The target is a bacterial protein, or possibly one domain of it, with this sequence: MDQVVVFQKMFEQVRKEQNFSWFYSELKHHRIAHYIYYLATDNIRIITHDDTVLLLRGTRNLLKVSTTKNPAKIKEAALLHIRGKSTFREYCSTLAGAGVFPVGY

Its binding site combines β-strands with neighboring helices and loops. The starting design is an 83-residue minibinder with this sequence: SSSSFLLKLVFYFFGMPVEAYALFFDEESEIAEEAKEILNADVKKMSDKELLKLQDRMDRLVKKASKGESKNGNGFIIIRYRV

Predicted complex (target, then binder):
């Protein structure tokens, strides 16, 4: 199976099933050094320990980041998602819409 | 003063604490035209090579951002997790 296809399925599965301990084990098993999720475009860049760079394409529409200062909403959204009460798409929309505020520069 | 700014965020993503970077900008920002082009991109019509270049452009804008006080703006978030 193509490595891009394997990783695509892995990230799709964590979005659906939210089995995060499995996901962490799969990241280590596949020798992924880090990933970058581009929230606006729903795309992922994967970098392996052997410096291979892979692109995983998303399917979601663009999300803009709001300047709303609502850190409590981010915490609440994370808890809802971890508990299976929101989808991955709903969580990403809340992250973008809840915004950010400067803390401790 | 700068019309763009970068915030570092810590929150849970895929069940793990991550470092994320939120870039905000307004119309006065020196990066505004490029940032607007990125936010208006028709990603679904892009080839893989074009999309990788778009991601490189996002990364460059994040590096160029300065600390700012802007209250309004558009933006994007880049989330990095180191395994």
């Amino acid at each position: 199976m193509d490595q891009v296809v394997v990783f695509q399925k892995m990230f799709e599965q964590v979005r659906k099933e939210q089995n995060f301990s499995w996901f962490y084990s799969e990241l280590k098993h596949h020798r992924i050094a880090h990933y970058i999720y581009y929230l606006a475009t729903d795309n992922i860049r994967i970098i392996t320990h052997d410096d291979t760079v892979l692109l995983l394409r998303g399917t979601r529409n663009l999300l803009k980041v709001s300047t709303t200062k609502n850190p409590a909403k981010i915490k609440e959204a994370a808890l809802l998602h971890i508990r299976g009460k929101s989808t991955f798409r709903e969580y990403c929309s809340t992250l973008a819409g809840a915004g950010v505020f400067p803390v401790g520069y | 003063s700068s019309s763009s700014f970068l915030l570092k965020l810590v929150f849970y993503f895929f069940g793990m604490p991550v470092e994320a970077y939120a870039l905000f900008f307004d119309e006065e920002s020196e990066i505004a035209e490029e940032a607007k082009e990125i936010l208006n991109a028709d990603v679904k019509k892009m080839s893989d090579k074009e999309l990788l270049k778009l991601q490189d452009r996002m990364d460059r804008l994040v590096k160029k951002a300065s600390k700012g006080e802007s209250k309004n703006g558009n933006g994007f978030i880049i989330i990095r997790y180191r395994v």

The binder's third strand pairs with the target backbone at Tyr35, Tyr37, Leu39 and Val65, while its second helix lies against target Tyr38, Arg45, Leu55 and Arg57. All structures and binding outcomes here are computed, and none is measured. Each mutant is compared with the baseline, the best design up to that point, and mutations always refer to binder residues.

## Mutant 1: Phe13→Glu and Ala22→Phe

Phe13, in the first strand, rests against target Tyr37, Phe88, Tyr91 and Leu95, and Ala22, in the second, touches target Val100. It would seem that replacing them with glutamate and phenylalanine, respectively, leaves predicted affinity higher.

Glu13 now contacts target Ile82 and Phe22 meets target Ile74, while the first strand loses its contacts with target Tyr91 and Leu95. The new ring may provide better hydrophobic packing, but this comparison cannot separate the two mutations. Both enter the baseline.

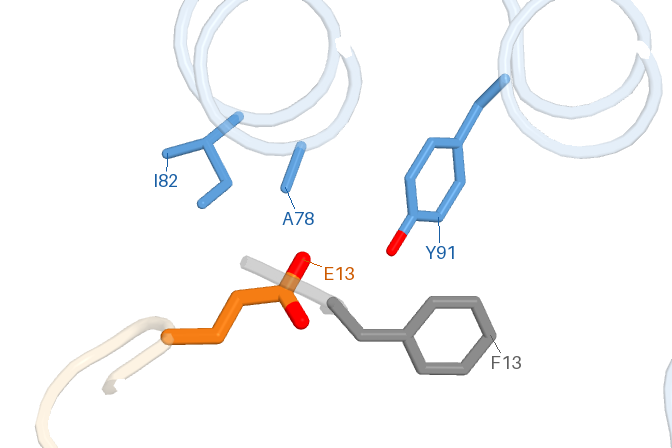
Phe13→Glu near target Ala78, Ile82 and Tyr91, with the earlier binder overlaid on the new pose, the old side chain gray, the new one orange and target residues blue. These views use one predicted model apiece and draw its polar contacts as dashes; only those that persist from model to model count as bonds in the text.

## Mutant 2: Asn74→Glu

Asn74, in the third strand, only grazes target Lys64, Val65 and Thr67. Our model estimates that glutamate here boosts binding.

Glu74 lies against target Lys64 and forms a salt bridge with it, and binder Leu39 also reaches that lysine. Charge complementarity is the likely source of the gain, and the mutation is carried forward.

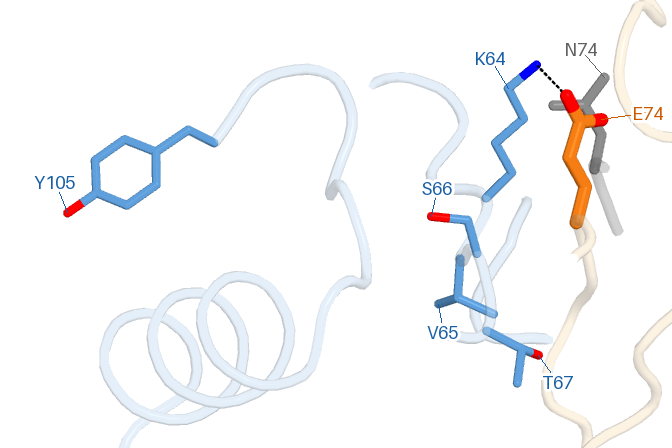
Asn74→Glu with target Lys64, Val65, Ser66 and Thr67.

## Mutant 3: Glu13→Phe

Glu13 makes only light contact with target Ile82 in the current baseline. Per the model, restoring phenylalanine probably leaves recognition of the target intact.

The ring settles against target Phe20 instead of its original partners. Since such different residues perform alike here, the gain in the first mutant probably comes mainly from Phe22. The baseline keeps Glu13.

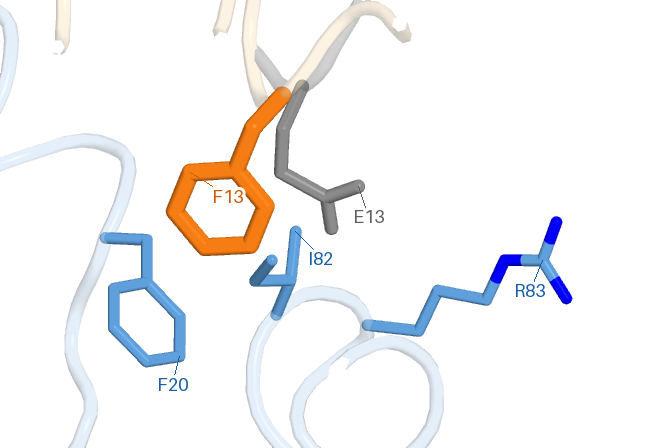
Glu13→Phe with target Phe20, Ile82 and Arg83.

## Mutant 4: Phe24→Tyr

Phe24, in the second strand, sits against Val65 and Thr67 of a target loop. It would seem that tyrosine leaves predicted affinity about where it was.

Tyr24 retains the Thr67 contact and hydrogen bonds to the backbone of target Thr68, but loses the packing with Val65. The polar gain may simply offset the nonpolar loss. Phe24 stays.

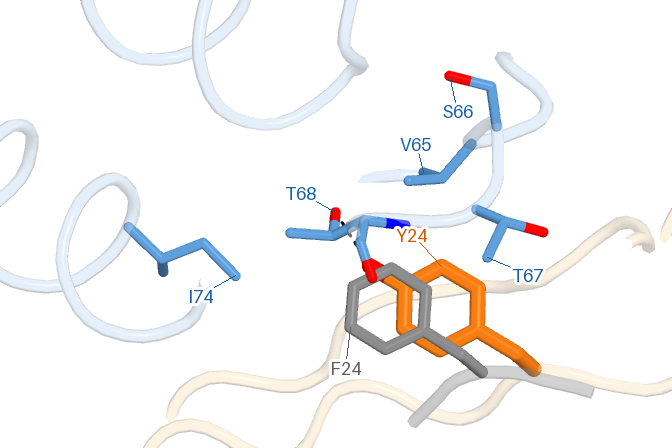
Phe24→Tyr with target Val65, Thr67, Thr68 and Ile74.

## Mutant 5: Asn72→Gln and Phe76→Asn

Loop residue Asn72 brushes target Thr67 and Thr68, and Phe76, in the third strand, lightly touches target Ala40 and Val65. Our model estimates that the two mutations together sharply diminish binding.

No reliable bound arrangement emerges, so new contacts cannot be assigned. Asparagine suits β-strands less well than phenylalanine and might destabilize the pairing strand, although Gln72 could also contribute. Neither is kept.

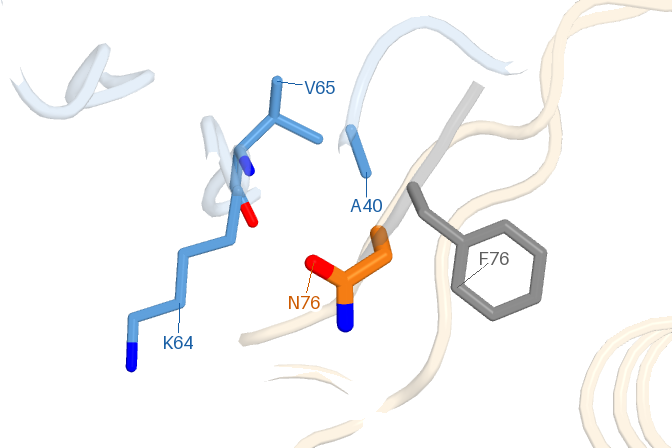
Phe76→Asn, overlaid on the earlier design's pose, with target Ala40, Lys64 and Val65.

## Mutant 6: Asp59→Met and Gly73→Arg

Asp59, in the second helix, touches and hydrogen bonds to target Tyr38, while loop residue Gly73 shares a backbone hydrogen bond with target Thr67. Per the model, this pair of mutations probably impairs recognition.

Met59 only skims Tyr38, whereas Arg73 preserves the backbone bond. The cost could reflect the lost bond to tyrosine, the loss of glycine's flexibility, or both. The baseline is unchanged.

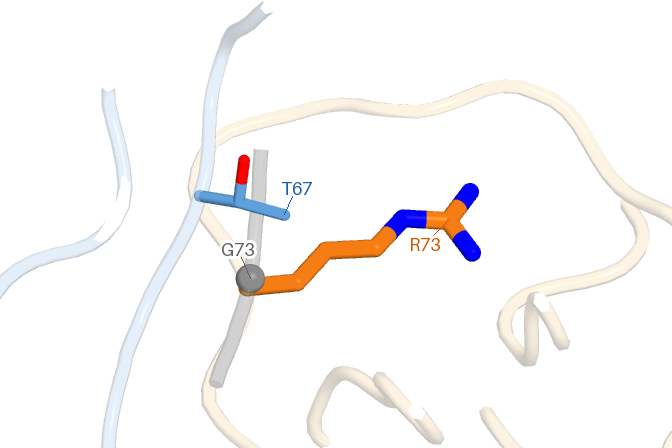
Gly73→Arg beside target Thr67.

## Mutant 7: Met58→Glu and Arg82→His

Met58, in the second helix, leans on target Tyr38, and Arg82, in the third strand, has marginal contact with target Ala33 and His34. It would seem that the double mutation leaves predicted affinity far lower.

Both new residues keep the same partners, and binder Gln55 and Arg80 even gain hydrogen bonds, so the contacts do not explain the drop. One possibility is the cost of partly burying a charge at position 58. Both mutations are discarded.

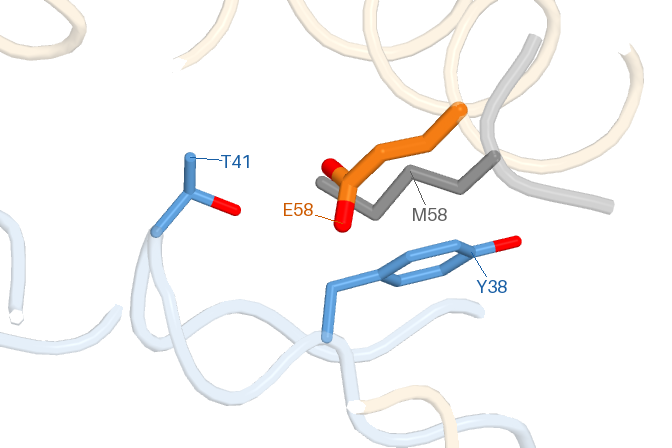
Met58→Glu with target Tyr38 and Thr41.

## Mutant 8: Gln55→Val

Gln55, in the second helix, lies against target Tyr38 and Arg45 and hydrogen bonds to the arginine. Our model estimates that valine diminishes binding.

Val55 reaches only Tyr38, and the backbone of binder Leu52 also loses its bond to Arg45. Binder Asp59 gains a salt bridge to that arginine, but apparently cannot compensate for a short, nonpolar residue at position 55. Gln55 is retained.

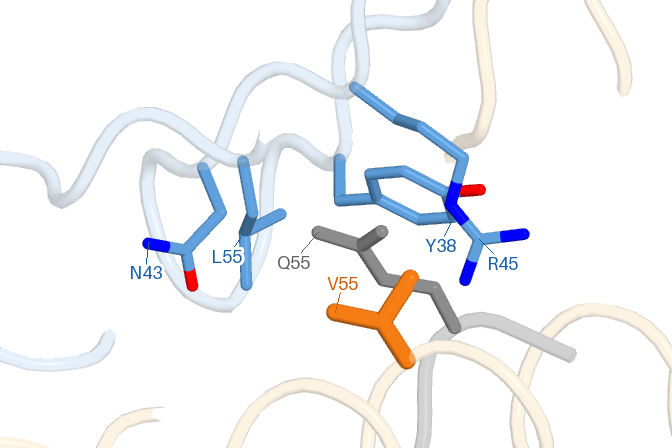
Gln55→Val with target Tyr38, Asn43, Arg45 and Leu55.

## Mutant 9: Asp59→Tyr and Glu74→Trp

Asp59 hydrogen bonds to target Tyr38, and Glu74 pairs with the charge of target Lys64. Per the model, exchanging both acids for these aromatic residues probably impairs recognition severely.

Tyr59 finds no stable target partner. Trp74 still touches Lys64 but cannot form a salt bridge, and binder Leu39 loses contact with that lysine. Removing both polar interactions plausibly explains the decline, though each mutation's share is unknown. Neither is adopted.

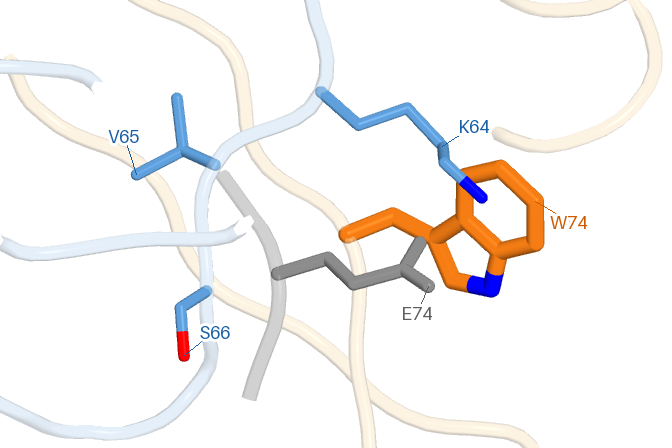
Glu74→Trp with target Lys64, Val65 and Ser66.

## Mutant 10: Phe24→Leu and Met58→Thr

Phe24 contacts target Val65 and Thr67, and Met58 contacts target Tyr38. It would seem that substituting leucine and threonine leaves computed affinity lower.

The same partners remain, and binder Leu9 and Phe14 gain contacts with target Pro71 and Ile82, respectively. The smaller side chains may fill the interface less well, or threonine may weaken the helix, but the contacts do not settle the cause. The baseline stands.

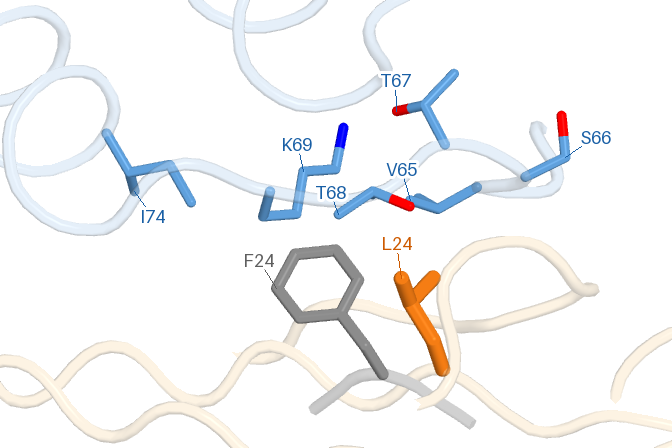
Phe24→Leu with target Val65, Ser66, Thr67 and Ile74.

## Mutant 11: Leu51→Tyr

Leu51, in the second helix, nestles among target Asn43, Leu55 and Arg57. Our model estimates that tyrosine greatly diminishes binding.

Tyr51 touches the same residues, so no lost partner accounts for the result. The space may suit a compact aliphatic group better than a long, rigid ring with a hydroxyl. Leu51 stays.

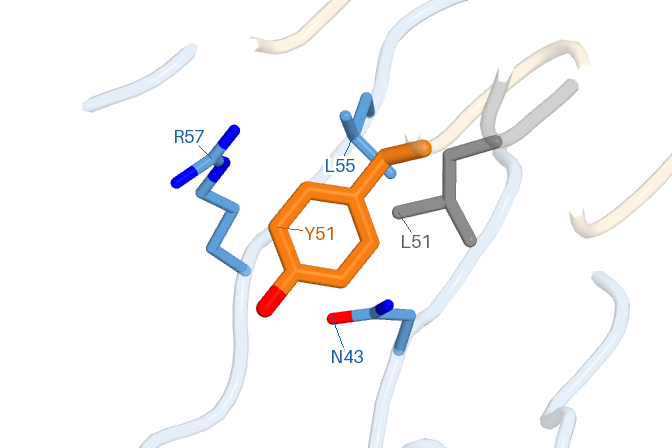
Leu51→Tyr with target Asn43, Leu55 and Arg57.

## Mutant 12: Tyr81→Phe

Tyr81, in the third strand, rests on target Tyr35 and pairs with its backbone. Per the model, phenylalanine probably leaves recognition intact.

Phe81 preserves both interactions and adds a contact with target Ile82. The hydroxyl appears dispensable, as expected if the ring and backbone do the work. With no clear gain, the baseline keeps Tyr81.

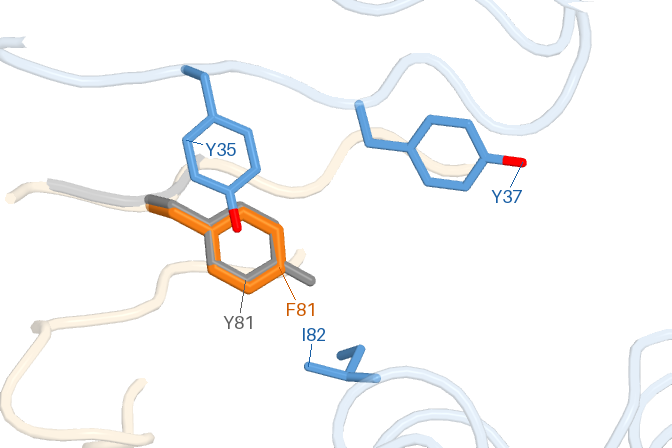
Tyr81→Phe with target Tyr35, Tyr37 and Ile82.

## Mutant 13: Ser70→Val

Ser70, in the loop before the third strand, has no persistent contact with the target. It would seem that valine leaves predicted affinity higher.

Val70 only brushes target Thr67, which hardly explains the improvement. Its branched side chain may restrict the loop to shapes that suit the interface. Val70 joins the baseline.

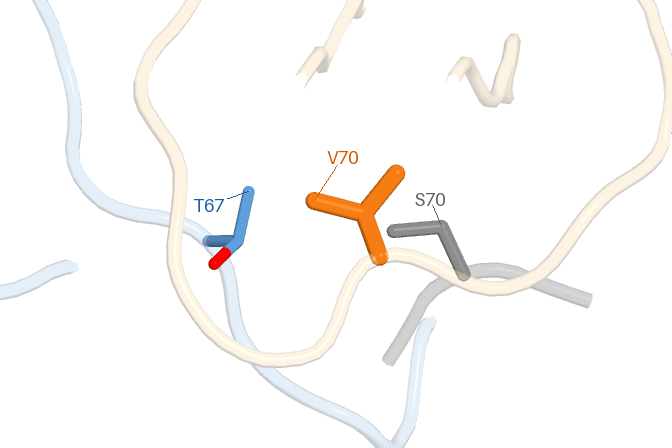
Ser70→Val near target Thr67.

## Mutant 14: Gln55→Met

Gln55 still contacts target Tyr38 and hydrogen bonds to target Arg45. Our model estimates that methionine, which is similar in length, diminishes binding.

Met55 touches target Tyr38, Asn43, Arg45 and Leu55 but makes no hydrogen bond, and binder Ile79 loses its packing with target Tyr37. Together with the valine result, this suggests that glutamine's amide matters more than broader nonpolar contact. The mutation is dropped.

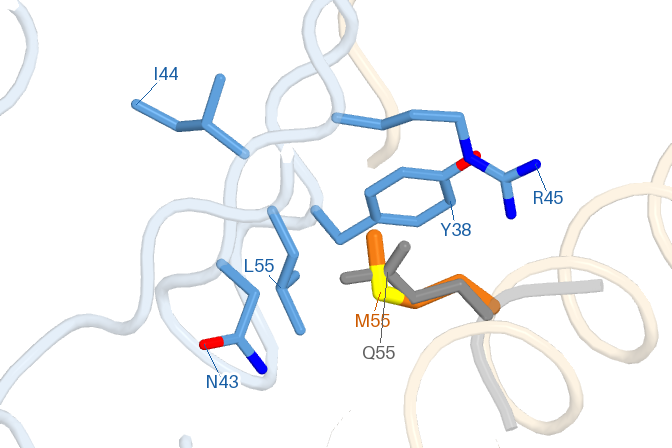
Gln55→Met with target Tyr38, Asn43, Arg45 and Leu55.

## Mutant 15: Gly73→Lys

Gly73 hydrogen bonds through its backbone to target Thr67. Per the model, lysine here probably impairs recognition severely.

Lys73 loses that bond and merely grazes target Val65, Ser66 and Thr67. The bond between binder Lys44 and target Asn61 also disappears. A side chain here may distort the entry into the third strand, and the baseline keeps glycine.

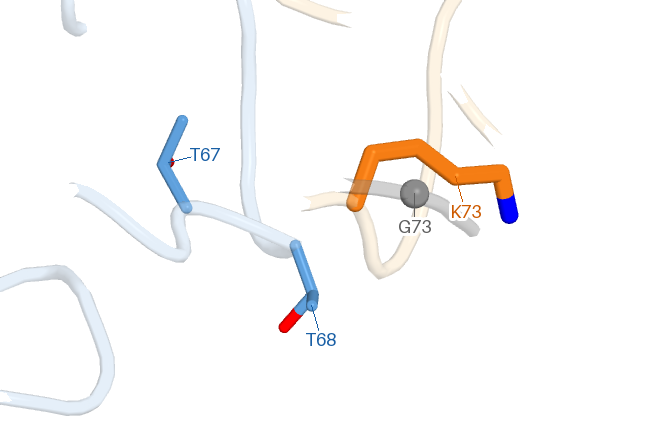
Gly73→Lys with target Thr67 and Thr68.

## Mutant 16: Gly73→Ser

The same glycine, with its backbone bond to target Thr67, is replaced by a small polar residue. It would seem that serine leaves modelled affinity lower, though less so than lysine.

Ser73 hydrogen bonds to the Thr67 backbone, but binder Glu74 loses its packing with target Lys64, and binder Val43 its bond to target Arg57. Every replacement tried here accompanies a decline, suggesting that the loop favors a conformation most accessible to glycine. Gly73 remains.

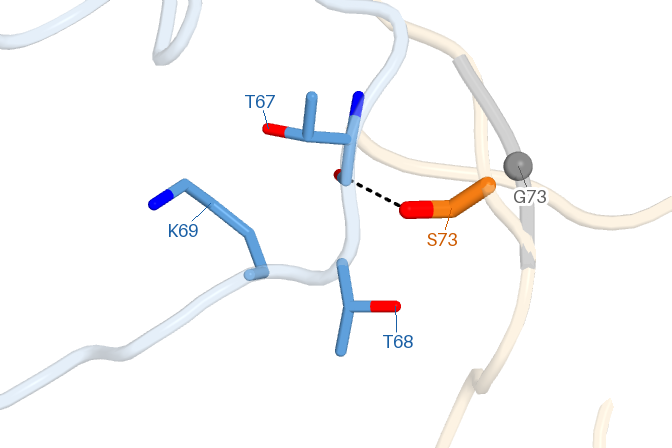
Gly73→Ser with target Thr67, Thr68 and Lys69.

## Mutant 17: Phe14→Leu

Phe14, in the loop between the first two strands, lies against target Phe20, Phe23 and Thr87. Our model estimates that leucine diminishes binding.

Leu14 reaches only Phe20, and binder Gly73 loses its bond to target Thr67. The larger ring probably spans this aromatic patch more fully. Phe14 is retained.

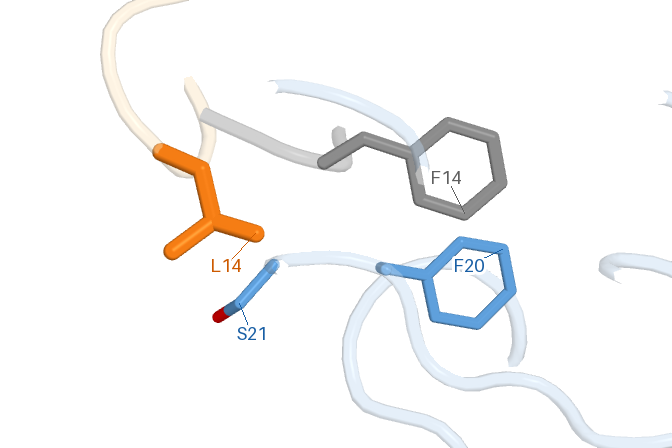
Phe14→Leu near target Phe20 and Ser21, with the earlier binder overlaid on the new pose.

## Mutant 18: Val70→Arg

Val70 makes glancing contact with target Thr67. Per the model, arginine probably impairs recognition.

Arg70 lightly touches target Lys69. Elsewhere, binder Phe22 gains contact with target Leu95, while binder Ser47 loses its backbone bond to target Arg57. Repulsion from Lys69 or a less constrained loop could explain the decline. Val70 stays.

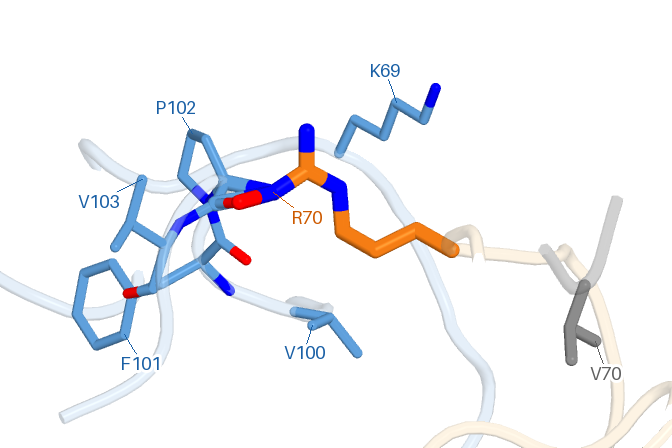
Val70→Arg near target Lys69, Val100, Phe101 and Pro102, with the earlier binder overlaid on the new pose.

## The best design and the target's preferences

Mutant 13 is the best of the series, carrying Phe13→Glu, Ala22→Phe, Ser70→Val and Asn74→Glu. It is predicted to bind far better than the starting design, with a confidently modelled interface. Its sequence is: SSSSFLLKLVFYEFGMPVEAYFLFFDEESEIAEEAKEILNADVKKMSDKELLKLQDRMDRLVKKASKGEVKNGEGFIIIRYRV

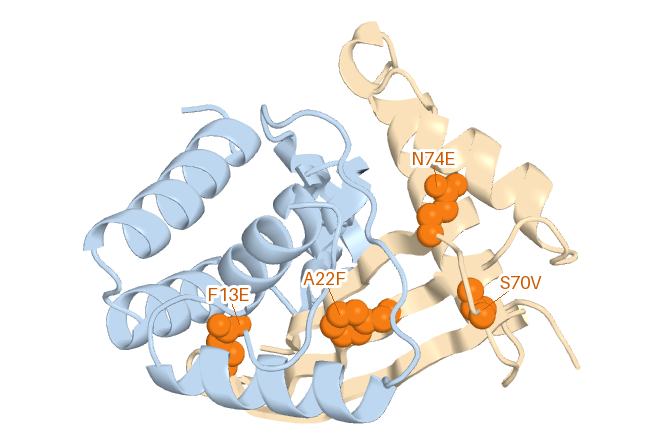
The final complex, with the target pale blue, the binder pale orange and side chains that differ from the start as orange spheres.

The predictions favor a binder whose Gly75, Ile77, Ile79, Tyr81 and Val83 pair with the target backbone, supported by aromatic packing. Binder Phe14 covers target Phe20 and Phe23, while binder Phe22 sits among target Ile74, Phe88, Cys92 and Phe101. Positions 24 and 81 accept phenylalanine or tyrosine, and position 13 accepts glutamate or phenylalanine.

On the second helix, the predictions favor leucine at 51 and a glutamine at 55 that hydrogen bonds to target Arg45. Binder Asp48 and Asp56 form salt bridges with target Arg57 and Arg45, though neither is varied here. Binder Met58 and Asp59 appear worth keeping against target Tyr38, on the evidence of double mutants only. Leading into the third strand, the preferred residues are valine at 70, glycine at 73 and glutamate at 74, opposite target Lys64.

The changes to avoid, as modelled, are a bulky ring at 51, a nonpolar residue at 55, a smaller side chain at 14, arginine at 70 and replacement of the glycine at 73.